# Variants of a minibinder against a DUF2795 domain-containing protein

The target is a DUF2795 domain-containing protein, and the sequence used here may be a single domain of it.

Target sequence: MAGKSEGGDPIKLQKALKDAHYPSSRDDLVSVAKHNKADGETVQRISGIDDKQYNGPDEVQKAVFRSS

The binder is a minibinder of 91 residues.

Starting sequence: SDSVVLNRKEVKETLAFVRMAKEIAKTGKVPSKSKKAKIAADMAEEVGKNGTLDEMEKELERLAKEGDTVEVTSSAAITAVIWWEYMLANQ

A model of the two together, with the target as the first chain:
């Protein structure tokens, strides 16, 4: 119940992307999240960000929580 | 959206929270058992690499000088706001 997507949970996203290397592509971030056994909602949110190179965890969090 | 609008109070509160996380990252010491301090410790661990907390601090300090409301566009500052909003919701 807690941690549903309204408002965001940066800790959950950070754990999903633990050990990611930057710069990283969207597809590489999705692969990292799957490797870390992130839940389907988190993987889906990462899969929906813009297909570009991300230079750090701040850019990914902005993309996940602030993209339309 | 690529931005968030904050008033000056929100900018300063976010900055104070980032500074708490920076101090934890530097010293390894969490100042209390409060949820605020625990979330700051999580922030320090999760985003404290590669100068990200320093960048957040610099961006927020700049914004604190700009006026009564500011549009925040940098990824570092926006991410700091995300952590601050999370802390408010969970303390």

The site on the target spans two helical stretches, P10 to K15 and P57 to R66, along with loop residues such as G8 and D9. All structures and outcomes below are computed predictions, untested by experiment.

Each variant is built on the running best and compared with it, beginning with the starting design. Mutations are always in the binder.

## Binder helices 4 and 2

E to D at position 85, in helix 4, appears neutral for predicted binding. The mutation shortens the side chain and keeps its negative charge. Neither this variant nor the starting design is placed on the target with confidence, so contacts cannot be compared. E85 stays.

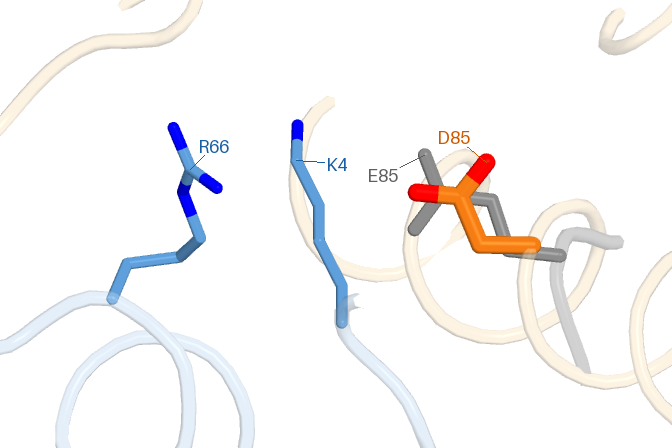
E to D at position 85, with the old side chain in gray, the new one in orange and target K4 and R66 in blue. Dashes in these pictures mark polar contacts in a single prediction; some don't hold up in repeat predictions, and the text doesn't count them.

S to D at position 75, also in helix 4, is predicted to make the binder inferior to the running best. A small neutral side chain becomes an acid, but there is no reliable complex to explain the decline. S75 stays.

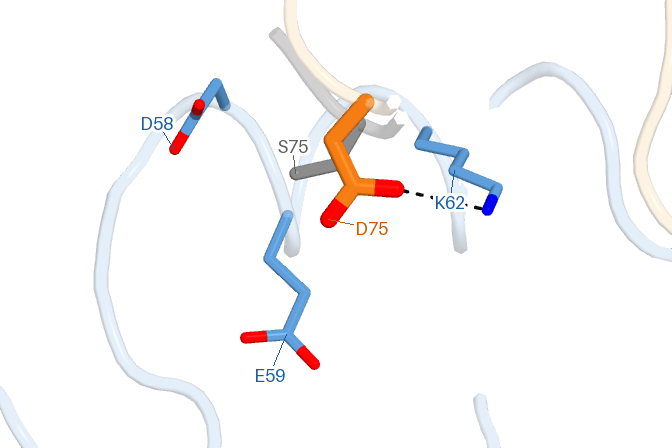
S to D at position 75, with target D58, E59 and K62.

Per the model, E to Q at position 46 in helix 2, together with I to R at position 82 in helix 4, probably lowers affinity. One mutation removes a charge, and the other puts a charge in place of a hydrophobic group. Placement remains uncertain and the effects cannot be separated. Both are dropped.

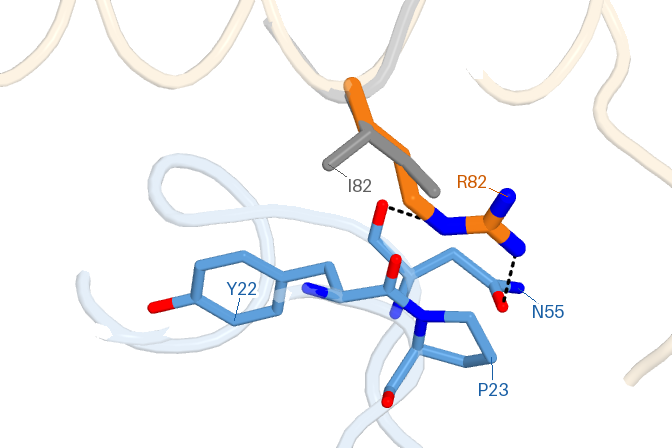
I to R at position 82, with the old binder laid onto the new pose and target Y22, P23 and N55 drawn.

Applied to the running best, S to R at position 75 with V to L at position 81 disfavors computed binding. Both enlarge helix 4 side chains, and the first adds a positive charge. No trustworthy contacts show which matters, and neither is kept.

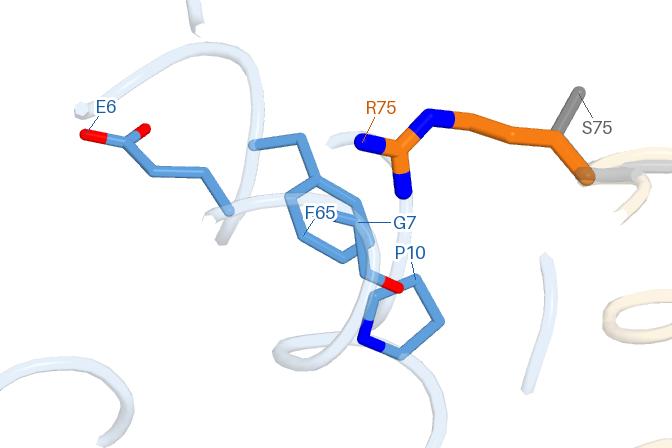
S to R at position 75, with the old binder laid onto the new pose and target E6, G7, P10 and F65 drawn.

Y to M at position 86 appears to compromise predicted binding. Helix 4 trades an aromatic ring and its hydroxyl for a flexible chain, again without a well-defined complex to interpret. The starting design remains the running best.

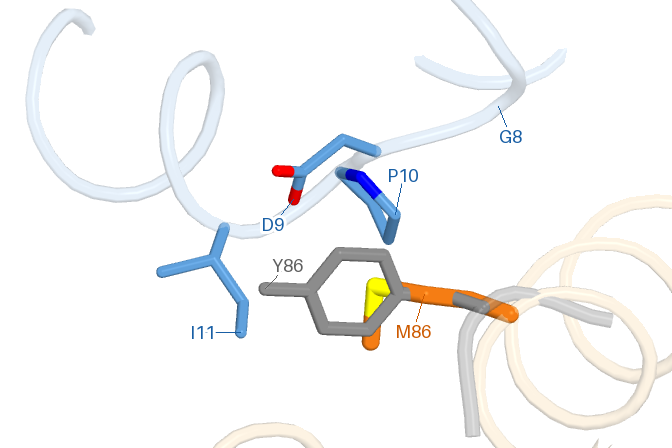
Y to M at position 86, with target G8, D9, P10 and I11.

W to Q at position 83, in helix 4, is expected to make the binder superior to the running best. The binder now docks with confidence, and Q83 rests against target P10 and I11. The smaller side chain may be easier to accommodate in this background, although the earlier complex is too uncertain to show a clash. Q83 is carried forward.

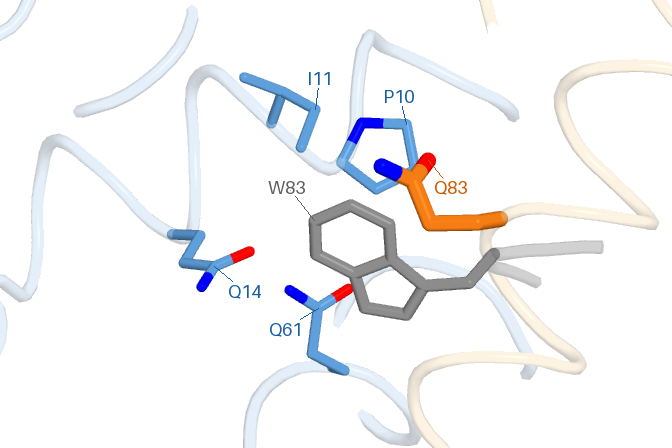
W to Q at position 83, with target P10, I11, Q14 and Q61.

## Helix 4 opposite target D9 and D58

Per the model, Y to R at position 86 lowers affinity sharply. Y86 lies against target G8, D9 and P10, whereas the arginine variant has no dependable placement. Arginine could in principle pair with D9, but this surface seems to prefer a flat ring, which suits packing against glycine and proline. Y86 stays.

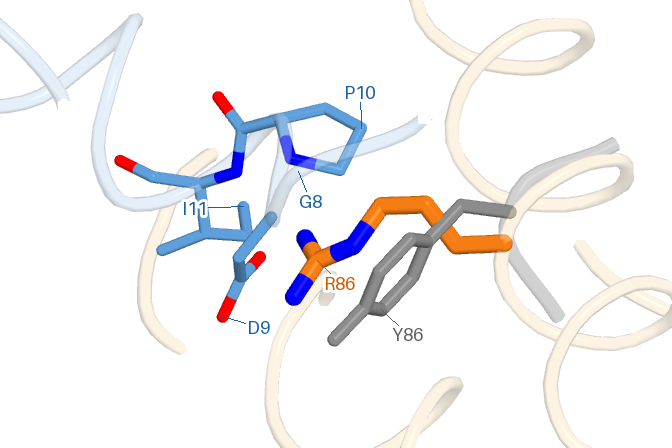
Y to R at position 86, with the variant laid onto the earlier pose and target G8, D9, P10 and I11 drawn.

V to W at position 4 in strand 1, combined with Y to K at position 86, strongly disfavors predicted binding. Beforehand, V4 touches target R66 and Y86 covers G8 to P10; afterwards, the docking is uncertain. Loss of the ring would fit the other results at position 86, but the bulky tryptophan may also contribute. Neither is kept.

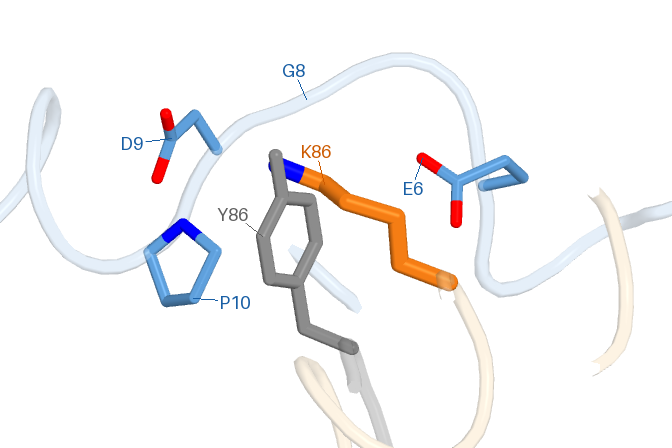
Y to K at position 86, with target E6, G8, D9 and P10.

E to I at position 71 in strand 2, with S to A at position 75, appears to compromise modelled binding severely. E71 has no consistent target contact, while S75 sits against target D58 and hydrogen-bonds to it. The variant no longer docks reliably. The missing hydroxyl is a plausible cause, though it is not tested alone, and both mutations are dropped.

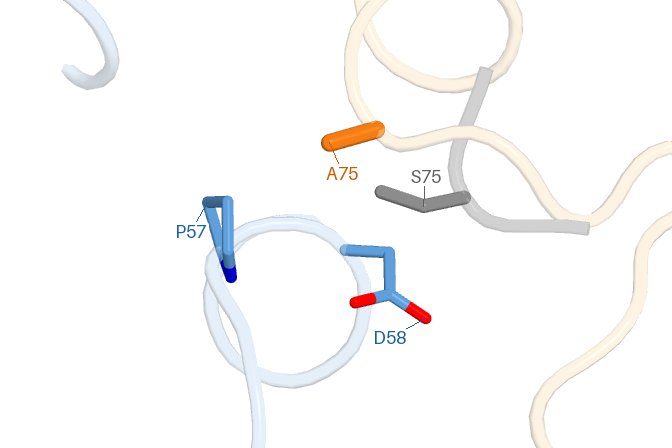
S to A at position 75, with target P57 and D58.

## The surface around target P10, I11 and Q14

V to F at position 47, in helix 2, is predicted to make the binder far superior to the running best. Valine only grazes target Q14, whereas phenylalanine packs against both I11 and Q14. The larger ring probably fills space that valine cannot reach, burying more nonpolar surface. F47 is carried forward.

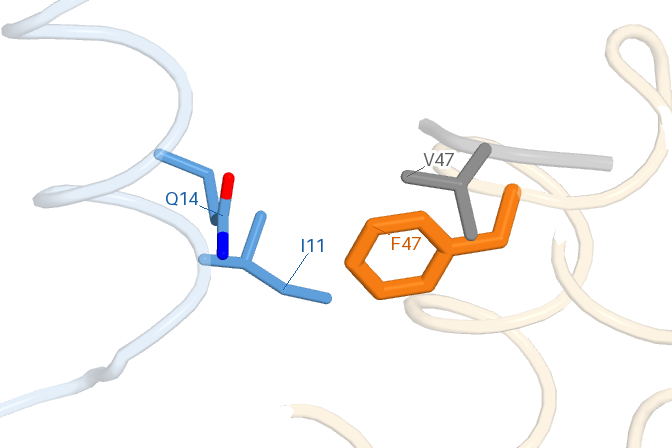
V to F at position 47, with target I11 and Q14.

Per the model, Q to S at position 83 probably lowers affinity. Glutamine's packing against target P10 and I11 dwindles to a light touch, suggesting that serine is too short. Binder D42 and M43 gain contact with I11, apparently without compensating. Q83 stays.

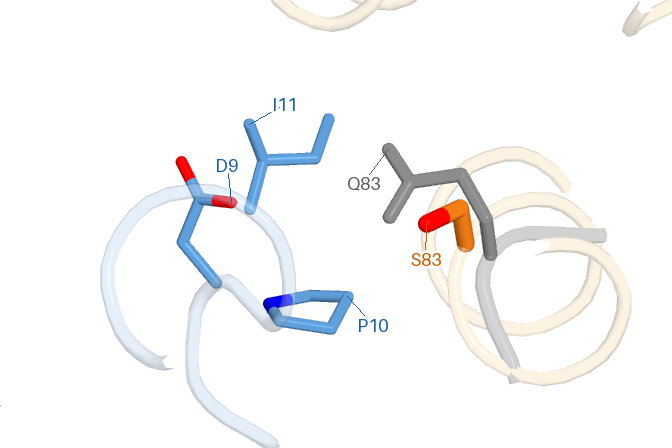
Q to S at position 83, with target D9, P10 and I11.

Applied together, I to W at position 82 and Q to Y at position 83 heavily disfavor computed binding. In the running best, I82 nestles among target P10, Q61, K62 and F65, and Q83 meets P10 and I11. The variant cannot be placed with confidence. Two adjacent large rings may overcrowd this surface, but neither can be blamed alone. Both are dropped.

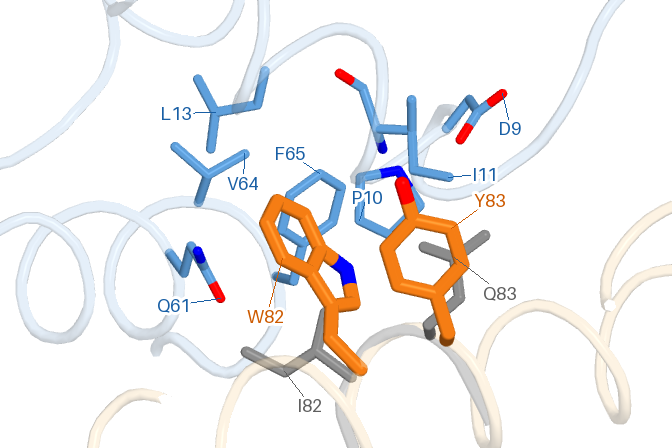
I to W at position 82 and Q to Y at position 83, with the variant laid onto the earlier pose and target residues including P10, I11, Q61 and F65.

E to A at position 46, with Q to W at position 83, appears to boost predicted binding. E46 lies against target I11 and K15, while A46 touches Q14. The restored W83 keeps the contacts with P10 and I11, extends to Q14 and Q61, and hydrogen-bonds to Q61.

The binder also shifts. Its I39 and D42 meet target I11, F47 exchanges I11 for P57, V4 leaves K62, and D42 no longer sits close to the similarly charged target D9. Since tryptophan fares worse than glutamine in the starting design, its value probably depends on F47, A46 or both. Neither new mutation can take sole credit, and both are carried forward.

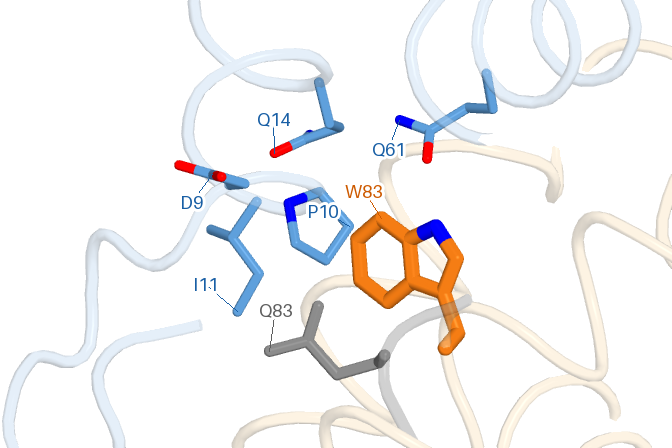
Q to W at position 83, with target D9, P10, I11, Q14 and Q61.

## The acidic patch at target D58 and the interface margins

S to R at position 75, on its own, is expected to make the binder far inferior to the running best. Serine fits against target D58, E59 and K62 and hydrogen-bonds to D58. Arginine retains only E59, forming a salt bridge, and the backbone hydrogen bond from binder A76 to D58 disappears. Binder D2 gains a salt bridge to K62 and F47 reaches D58, but the lost close fit seems to matter more. S75 stays.

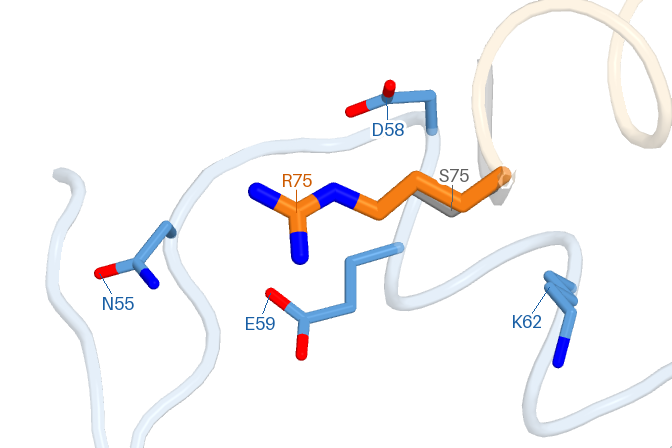
S to R at position 75, with target N55, D58, E59 and K62.

Per the model, E to K at position 55, in helix 3, probably boosts affinity. Glutamate holds a negative charge near target D58, and lysine replaces that likely repulsion with a salt bridge. Binder S1 also gains a hydrogen bond to target R66, and D2 gains a salt bridge and a backbone hydrogen bond with K62. The improvement comes despite S75 losing its hydrogen bond to D58, F47 its contact with Q61, and I82 its contact with R66. K55 is carried forward.

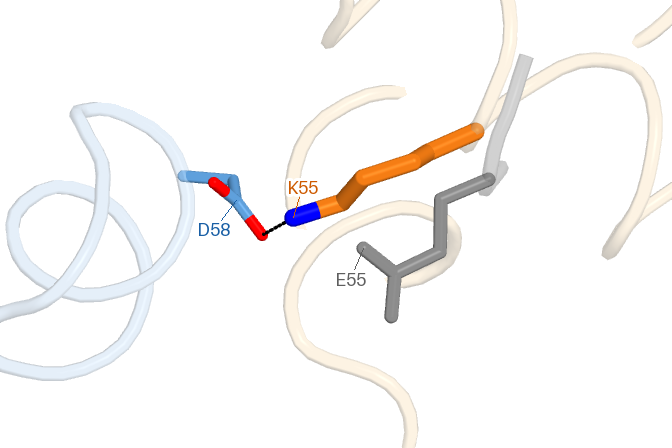
E to K at position 55, with target D58.

Applied to the running best, L to R at position 88 is predicted to be binding-neutral. Neither side chain, near the end of helix 4, touches the target consistently, which probably explains the tolerance. Elsewhere, binder S75 regains its hydrogen bond to D58 while D2 loses its salt bridge to K62. L88 stays.

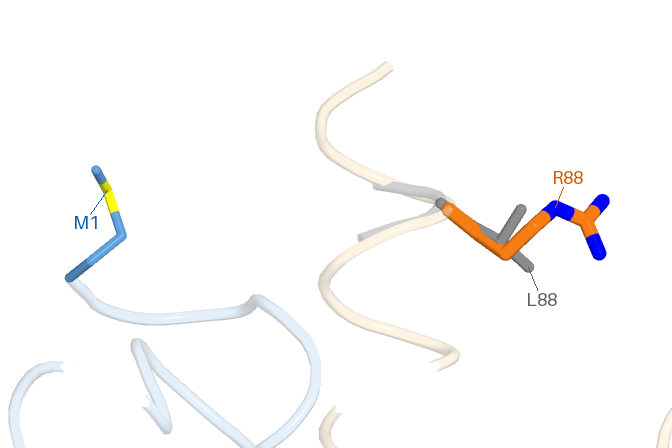
L to R at position 88, with target M1.

## The interface as a whole

The best design overall carries E to A at position 46, V to F at position 47 and E to K at position 55, with position 83 back at its original tryptophan. Its predicted binding is far better than that of the starting design, and its interface is modelled with confidence.

Final sequence: SDSVVLNRKEVKETLAFVRMAKEIAKTGKVPSKSKKAKIAADMAEAFGKNGTLDKMEKELERLAKEGDTVEVTSSAAITAVIWWEYMLANQ

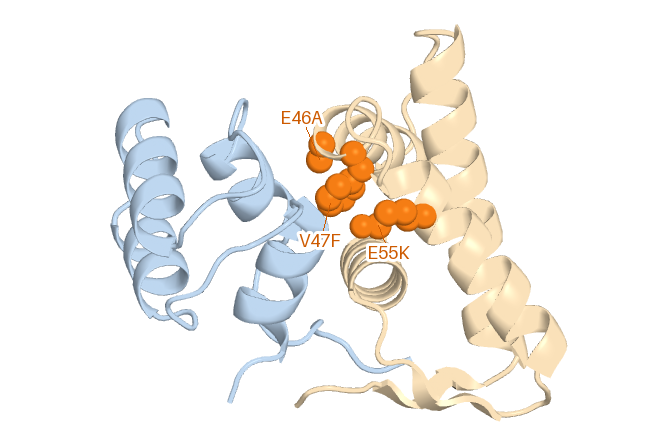
The final complex, with the target in pale blue, the binder in pale orange and side chains that differ from the start as orange spheres.

The predictions favor a binder whose helix 4 carries the interface, with nonpolar and aromatic side chains over target P10 and I11. I82 packs against P10 and F65. Y86 covers D9 to I11 and hydrogen-bonds to D9. W83 spans P10, I11 and Q14 and hydrogen-bonds to Q61, though it is favored only in the company of a small residue at position 46 and an aromatic one at position 47. That aromatic residue lies against target Q14 and P57.

Around target D58, the predictions favor a positive side chain at binder position 55 and a small, neutral, polar one at position 75, whose fit may matter more than its hydrogen bond. Binder A76 and T79 add hydrogen bonds to D58, and the binder's N terminus engages target K62 and R66.

The predictions argue against an acid at position 55, a charged residue at position 75, loss of the ring at position 86, a side chain as short as serine at position 83, and large rings at both positions 82 and 83. Complementary charge appears useful where it relieves repulsion without displacing close packing.